The target was a RidA family protein from Epibacterium ulvae.

Target sequence: MKISRQQIVAYVSVRFSGGSSGEQTEAVLQIMKQALEGAGSSMEKVVKVTIYVTDAAHFGPVNEVYERYLSALYPVRSLIAVDAWPLPFDVEIDCIAEV

Starting antibody Fv, numbered sequentially along each chain: VH: QVQLVQSGAEVKKPGSSVKVSCKASGGNFNINIFGWVRQAPGQGLEWVGSVIPVLDYTNYARKFQGRVTITADKSSNIAYMELTSLRFEDTAVYYCARDLQEGRHIKIDVNSITMAVWGQGTTVTVSS VL: QSALTQPPSASGSPGQSVTISCTGTYNNIGGHDYVSWYQQHAGKVPKLMIFEVSKRPSGVPDRFSGSKSGNTASLTVSGLQAEDEADYYCSSFDSSLDEQVFGGGTKLTVL

Modelled complex:
Amino acid sequence: MKISRQQIVAYVSVRFSGGSSGEQTEAVLQIMKQALEGAGSSMEKVVKVTIYVTDAAHFGPVNEVYERYLSALYPVRSLIAVDAWPLPFDVEIDCIAEV
Amino acid sequence: QVQLVQSGAEVKKPGSSVKVSCKASGGNFNINIFGWVRQAPGQGLEWVGSVIPVLDYTNYARKFQGRVTITADKSSNIAYMELTSLRFEDTAVYYCARDLQEGRHIKIDVNSITMAVWGQGTTVTVSS
Amino acid sequence: QSALTQPPSASGSPGQSVTISCTGTYNNIGGHDYVSWYQQHAGKVPKLMIFEVSKRPSGVPDRFSGSKSGNTASLTVSGLQAEDEADYYCSSFDSSLDEQVFGGGTKLTVL
Repeated sequence: MKISRQQIVAYVSVRFSGGSSGEQTEAVLQIMKQALEGAGSSMEKVVKVTIYVTDAAHFGPVNEVYERYLSALYPVRSLIAVDAWPLPFDVEIDCIAEV
Repeated sequence: QVQLVQSGAEVKKPGSSVKVSCKASGGNFNINIFGWVRQAPGQGLEWVGSVIPVLDYTNYARKFQGRVTITADKSSNIAYMELTSLRFEDTAVYYCARDLQEGRHIKIDVNSITMAVWGQGTTVTVSS
Repeated sequence: QSALTQPPSASGSPGQSVTISCTGTYNNIGGHDYVSWYQQHAGKVPKLMIFEVSKRPSGVPDRFSGSKSGNTASLTVSGLQAEDEADYYCSSFDSSLDEQVFGGGTKLTVL
């Protein structure tokens, strides 16, 4: 069944001087939660998450943090290492959520 | 429409402090990035620092490290910049600015700000 | 002393194109795409004209364009009009300083 709903897309990227990819992920997810709530949505309404990292070595730390926020909600997830990155950060998370 | 309204002009003596406020209306204060830029008379724009309210994360230009404190009051949607140990060369117009946020696309970069919305400026004069 | 070097002035006649340069280093221009350009008319607050090297915010005419090559960013104003007379500042993030930096500004005169 296709249902037309108002959706939001949040792109949040964080780079800390000296910050780990886990710390960046924590900040991104905190911001994403507040952005969703400000738009009349919530983390529970997230249906898809895409995570981009600058190096596969970040997968472990990022996933450890992500599991604390979203694992029990089971959104569709993609985790992608990128080779060329136009902005200076280690982690970007975008999501699609229902309103 | 997003607006930034700053506190009024200040005249201060050398060695004192000033605290400039920046009231934000519209938008989502907690997730925006608020920057501070100053402009001395006849001079160019100079970075002072920034805050991200949701993270309580600040970045200060090295020139001002130790003399500047930038804060945000999430309950009132006011950002502040306090500069201590004022000198004659601190005479300037101080601007607050907010990052670009468009619709349902939220982009946050902790270290870089695209200053899309500007306050009207606060003139601070340091005079004996 | 500015971390980004701009010419102090530039000029052109109505209808012509003018390019303003902004030269820095790998740490502030060459290595990433955080370059912005601000327009400031005399006595007014700055206005964002270009961000992320070449993107225009809503409401900025397409005769304003941005680019970069190596460690030099450029703002080009085509179809020059009288109201384009203003000061123009480039800005970027400097990864070695961990802060925003500005150019010294370029006064654009329309002849």

All structures here, and every gain, loss or lack of change in binding, were computed rather than measured.

## Round 1: VH 31

Swapped into the starting design, VH I31V left predicted binding about the same. In CDR-H1, isoleucine had rested against Ile31, Gln34 and Ala35 on a target helix. The shorter valine kept only Ala35. Other contacts slipped, while VH Asn28 gained a hydrogen bond to the target's Gly38 backbone, perhaps compensating.

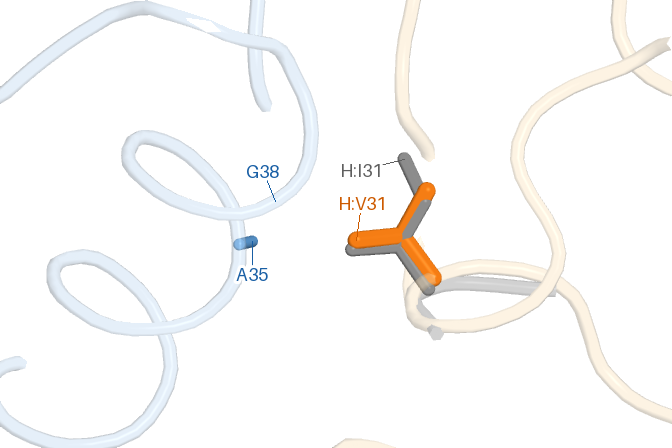
VH I31V near target Ala35 and Gly38, with the old side chain gray, the new one orange and target residues blue. Dashes in these pictures mark polar contacts in a single prediction; the discussion ignores those that don't recur across predictions.

## Round 2: VH 55 and 105

The computed binding outlook for VH L55F with H105F was strongly negative. Leu55 in CDR-H2 had nestled against target Phe16, Ala27 and Ile31, and His105 in CDR-H3 against target Tyr11. The variant could not be placed reliably. A rigid ring may have crowded the leucine's site, but either substitution could have been responsible.

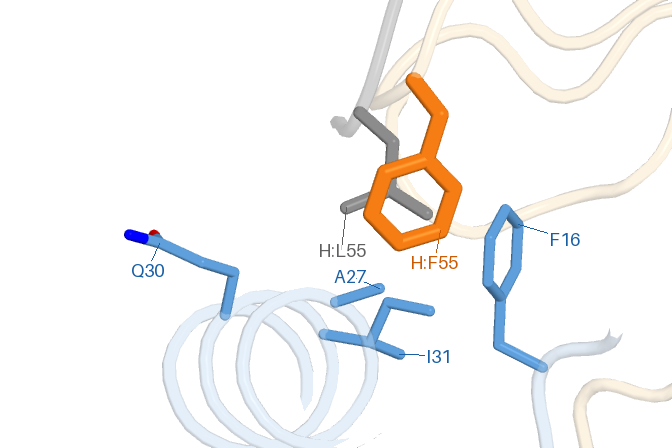
VH L55F with target Phe16, Ala27, Gln30 and Ile31.

## Round 3: VH 104 and 108

When VH R104N and I108S were introduced into CDR-H3, the modelled complex was about as tight as before. Asn104 only grazed the target around Ile8, where arginine had packed. Ser108 lost isoleucine's contact with target Ile31 but kept the backbone hydrogen bond to target Ser13. That main-chain pairing may explain why smaller side chains were tolerated.

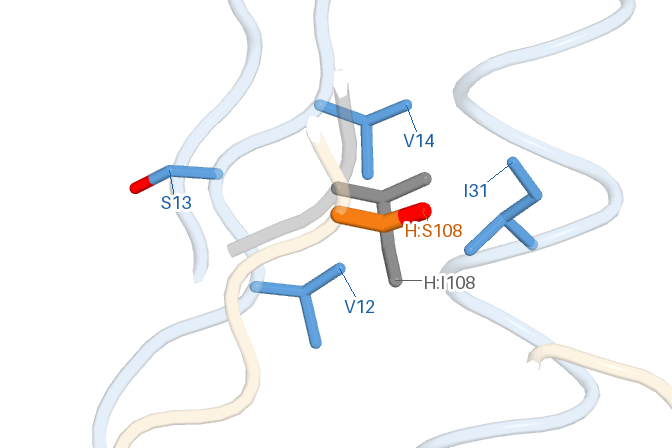
VH I108S with target Val12, Ser13, Val14 and Ile31.

## Round 4: VH 106 and VL 95

VH I106H with VL S95I was predicted to make little difference to binding. Like isoleucine, His106 lay against target Ala35, but its backbone bonded to target Val12 instead of Tyr11. In CDR-L3, Ile95 reached target Pro88, where serine had made no stable contact. These rearrangements brought no evident net benefit.

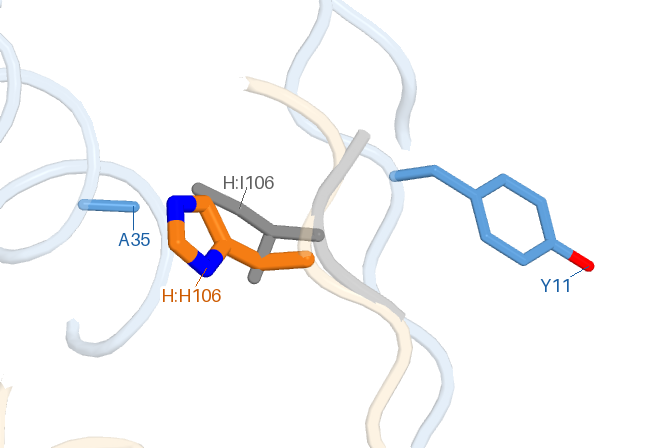
VH I106H with target Tyr11 and Ala35.

## Round 5: VH 31 and 108

Swapped in together, VH I31V and I108F boosted predicted binding, and both were carried forward. Val31 retained all three helix contacts this time. Phe108 kept the contacts with target Ser13 and Ile31, adding packing against Val14 and a backbone hydrogen bond to Arg15. The ring plausibly filled the hydrophobic space between strand and helix better. Since I31V alone had been neutral, phenylalanine was the likelier contributor, though it was never tested alone.

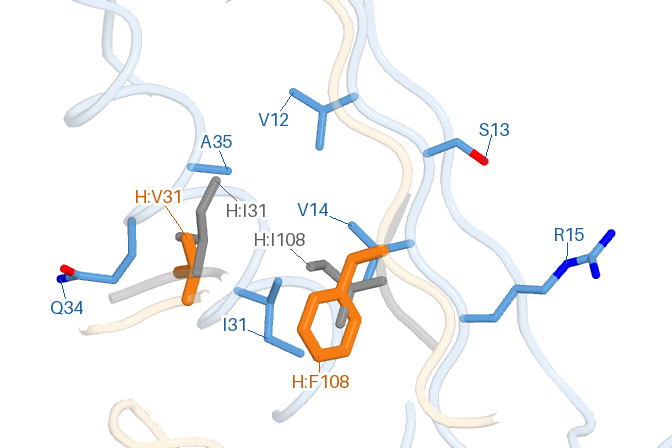
VH I108F and I31V with target Val12 to Arg15, Ile31, Gln34 and Ala35.

## Round 6: VH 30 and 111

For VH N30G with N111R, the predicted outlook was negative relative to the best design so far. Gly30 gave up asparagine's hydrogen bond to target Gln34. In CDR-H3, Arg111 reached target Leu87 and Phe89, whereas asparagine had only brushed Ser17 and Pro88. VH Asp109 also stopped packing against target Arg15. The losses may have outweighed the added reach.

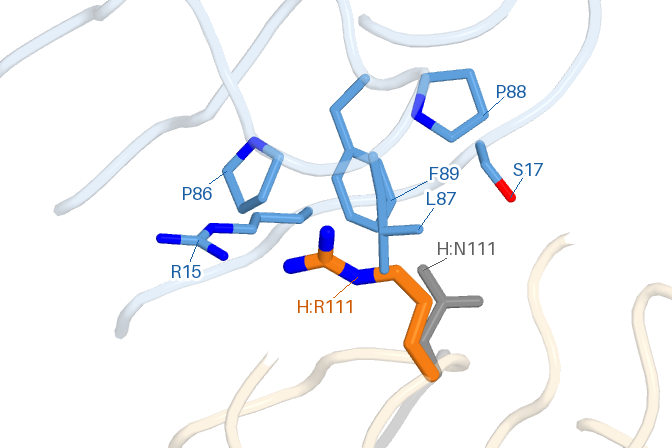
VH N111R with target Arg15, Ser17 and Pro86 to Phe89.

## Round 7: VH 104

With VH R104Y introduced, the computed complex was essentially no tighter or weaker. Tyrosine preserved arginine's packing against target Ile8, Ala10 and Val99 and its backbone bond to Tyr11, and added Ala39. This largely nonpolar patch seemed to accept a ring as readily as arginine's long stem, with no need for charge.

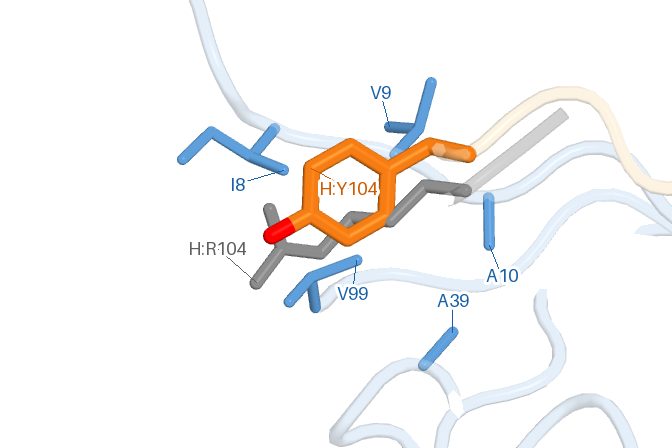
VH R104Y with target Ile8, Val9, Ala10, Ala39 and Val99.

## Round 8: VH 57 and 111

VH Y57H with N111L was expected to impair binding. His57 still touched target Phe16, and Leu111 packed against target Leu87, Pro88 and Phe89, improving on asparagine's glancing contact. However, VH Val31 lost target Ile31, and VH Asp109 again lost its packing against target Arg15. Extra hydrophobic contact at 111 was apparently not enough for this pair.

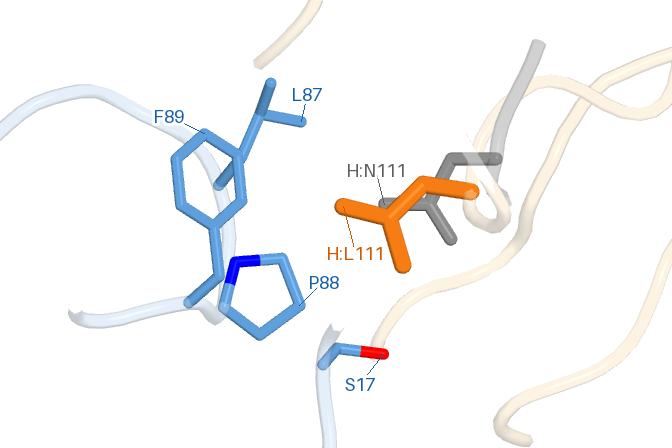
VH N111L with target Ser17, Leu87, Pro88 and Phe89.

## Round 9: VH 55

Placed in the best design so far, VH L55M severely impaired predicted binding. Leucine had fitted among target Phe16, Ala27, Gln30 and Ile31, and methionine yielded no trustworthy bound structure. Both residues are hydrophobic, so the site probably depended on leucine's compact, branched shape, a reading consistent with round 2.

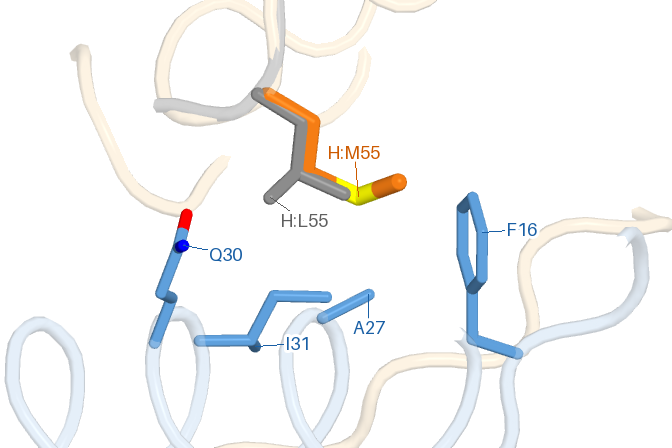
VH L55M laid onto the earlier design's pose, with target Phe16, Ala27, Gln30 and Ile31.

## Round 10: VH 110 and 111

The modelled binding outlook for VH V110S with N111R was strongly positive, and both joined the best design so far. Valine had simply packed against target Phe16. Ser110 kept that contact and added hydrogen bonds to the target's Arg15 backbone and to both the backbone and side chain of Ser17. Arg111 spread across target Ser17, Leu87, Pro88 and Phe89. A small hydroxyl side chain likely suited this polar loop edge. Arg111 had also appeared in the round 6 setback, so its value may have depended on its partner.

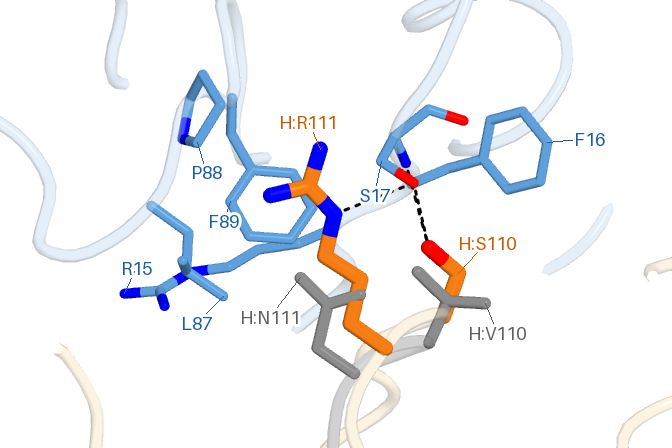
VH V110S and N111R with target Arg15 to Ser17 and Leu87 to Phe89.

## Round 11: VL 34

When VL Y34F was introduced into CDR-L1, the predicted complex was about equally tight. Phenylalanine lay against target Leu87 as tyrosine had, suggesting that the hydroxyl was dispensable here. Small packing losses at VH Val54 and Arg111 had little apparent cost.

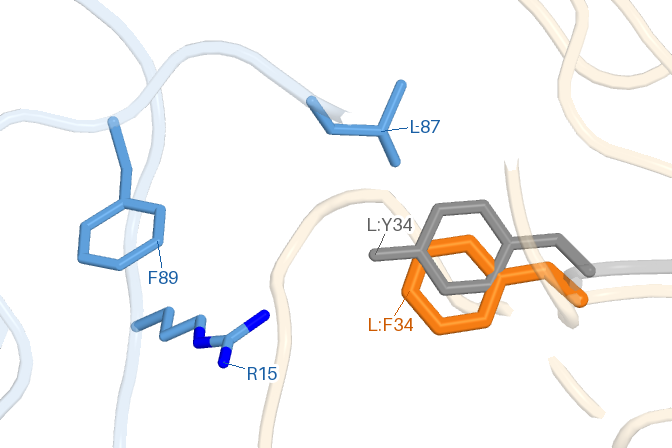
VL Y34F with target Arg15, Leu87 and Phe89.

## Round 12: VH 54 and 108

VH V54T with F108D was computed to impair binding greatly. Val54 had contacted target Ile31 and Gln34, and Phe108 had covered target Val14 and Ile31. No dependable pose emerged. Both substitutions brought polarity to a hydrophobic surface, and burying aspartate's charge could have been especially costly, though their effects were not separated.

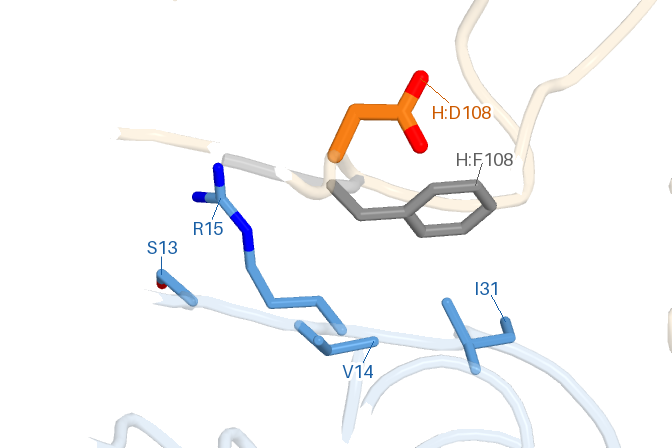
VH F108D with target Ser13, Val14, Arg15 and Ile31.

## Round 13: VH 103 and VL 34

Swapping in VH G103F and VL Y34W sharply reduced predicted binding. Gly103 in CDR-H3 had skimmed target Ala39, while phenylalanine found no lasting contact. Trp34 stayed on target Leu87, and VH Val54 lost target Ile31. These modest changes did not explain so large a drop.

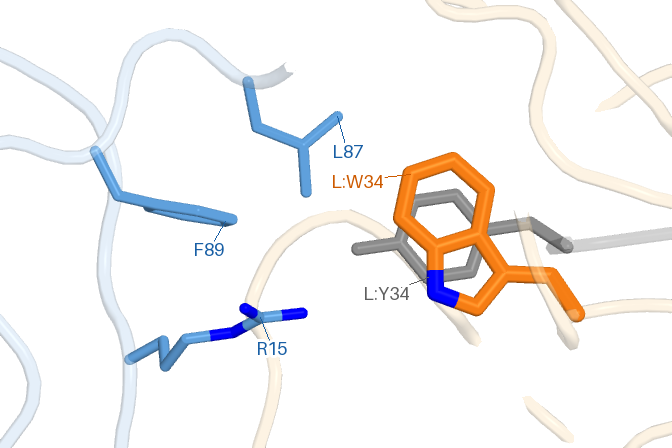
VL Y34W with target Arg15, Leu87 and Phe89.

## Round 14: VH 104 and 108

For VH R104N with F108M, the computed outlook was strongly negative. Both positions kept their backbone pairing, and Asn104 bonded to the target's Val9 backbone. But arginine's packing against target Ile8, Ala10, Ala39 and Val99 vanished, and Met108 lost target Val14. Asn104 had been tolerated in round 3, when Arg104 had less packing to lose. Here, thinning two hydrophobic contacts together probably cost more.

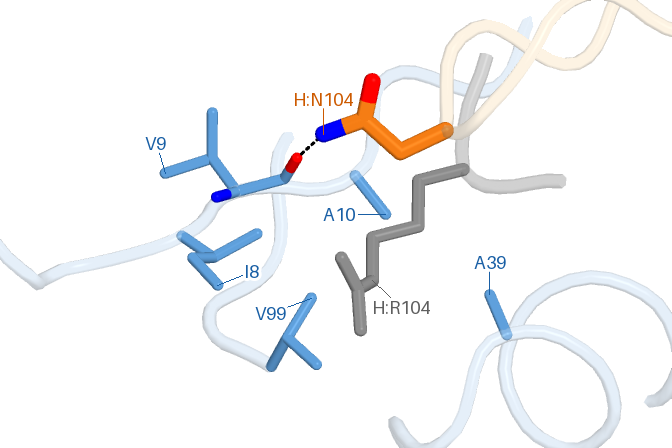
VH R104N with target Ile8, Val9, Ala10, Ala39 and Val99.

## Round 15: VH 104

With VH R104P introduced, the modelled complex was weaker. Proline lost arginine's packing and its backbone bond to target Tyr11, which it now barely reached. Lacking an amide hydrogen and restricting the backbone, proline likely disturbed the strand pairing. New contacts from VH His105 to target Val12 and Ser13 did not compensate.

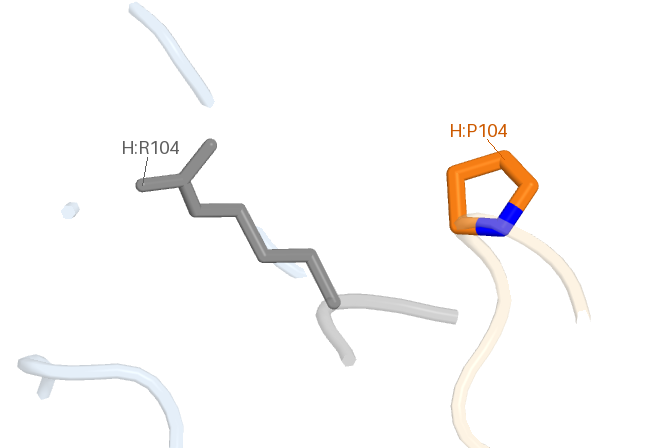
VH R104P, with the old binder laid onto the new pose and no target residue close enough to draw.

## Round 16: VH 103 and VL 31

VH G103M with VL G31S was predicted to impair binding. Like the glycines they replaced, both stayed marginal, with Met103 near target Ala39 and Ser31 near target Pro86 and Leu87. VH Asn30 lost its packing against target Gln34. The contacts explained little, though the loops may have needed glycine's conformational freedom.

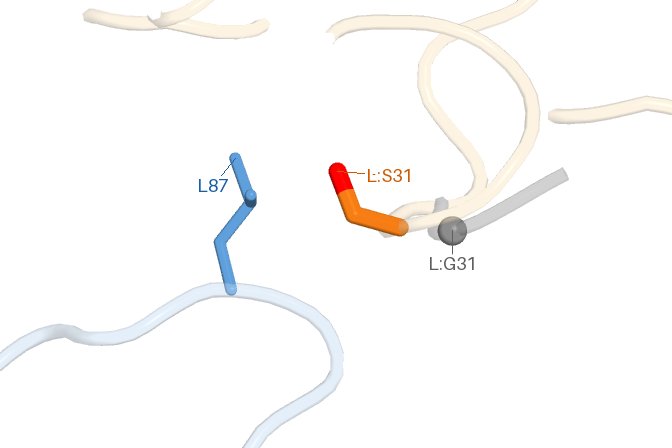
VL G31S with target Leu87.

## Round 17: VH 112

Swapped into the best design so far, VH S112K boosted predicted binding and was kept. Neither serine nor lysine at this CDR-H3 position held a steady contact with the target. Elsewhere, VL Tyr34 gained a hydrogen bond to target Arg15, and VH Arg111 stopped packing against target Ser17. The benefit may have been indirect, through loop shape or overall charge, but the contacts did not settle this.

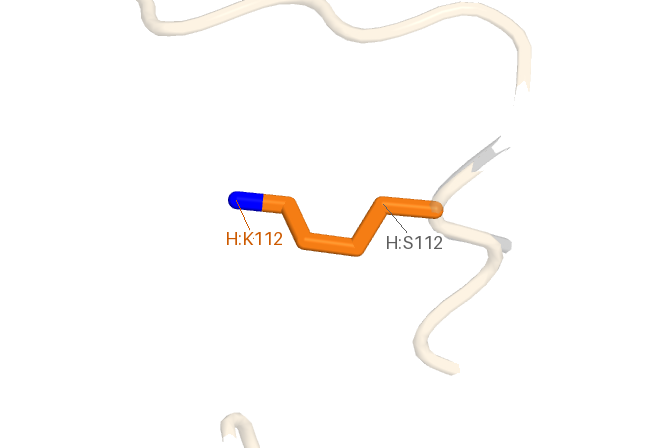
VH S112K, with no target residue close enough to draw.

## Round 18: VH 104 and 110

The predicted binding outlook for VH R104I with S110E was negative. Ile104 kept target Ala10, Ala39 and the Tyr11 backbone bond but lost Ile8 and Val99. Glu110 still bonded to target Ser17 but lost serine's backbone bond to Arg15. Neighboring VH Asp109 lost its salt bridge to target Arg15. Shorter reach at 104 or adjacent negative charges at 109 and 110 could each have contributed.

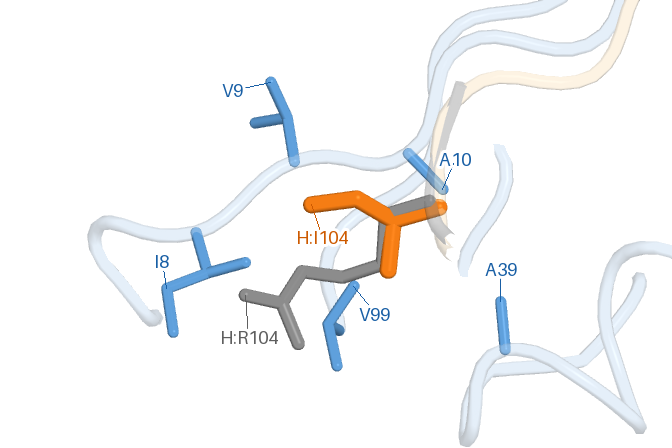
VH R104I with target Ile8, Val9, Ala10, Ala39 and Val99.

## What the predictions favored

The best design overall came from round 17 and carried VH I31V, I108F, V110S, N111R and S112K. Its modelled interface was confident, and its predicted binding was far better than that of the starting design.

Final sequence: VH: QVQLVQSGAEVKKPGSSVKVSCKASGGNFNVNIFGWVRQAPGQGLEWVGSVIPVLDYTNYARKFQGRVTITADKSSNIAYMELTSLRFEDTAVYYCARDLQEGRHIKFDSRKITMAVWGQGTTVTVSS VL: QSALTQPPSASGSPGQSVTISCTGTYNNIGGHDYVSWYQQHAGKVPKLMIFEVSKRPSGVPDRFSGSKSGNTASLTVSGLQAEDEADYYCSSFDSSLDEQVFGGGTKLTVL

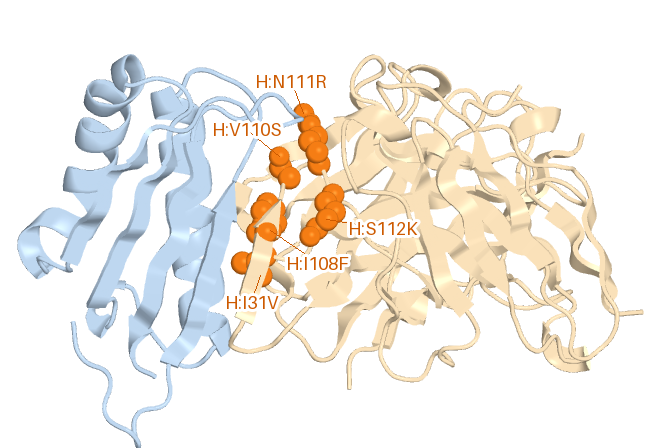
The final complex, with the target pale blue, the binder pale orange and side chains changed from the start shown as orange spheres.

The predictions favored a CDR-H3 whose backbone, at VH 104, 106, 108 and 110, paired with the target strand from Tyr11 to Arg15. Along it, the preferred side chains were long or aromatic at 104, phenylalanine at 108 against target Val14 and Ile31, and aspartate at 109 facing target Arg15. Serine at 110 with arginine at 111 suited the loops around target Ser17 and Phe89, and lysine was favored at 112.

Around this core, the best models kept VH Leu55 between target Phe16 and the helix, small hydrophobic residues at VH 31 and 54, VH Asn30 on target Gln34, and tyrosine or phenylalanine at VL 34 against target Leu87.

The clearest substitutions to avoid were methionine at VH 55 and proline at VH 104. Evidence from paired substitutions also argued, less firmly, against phenylalanine at VH 55, acidic residues at VH 108 or 110, reduced packing at VH 104 and 108 together, and replacing VH Gly103.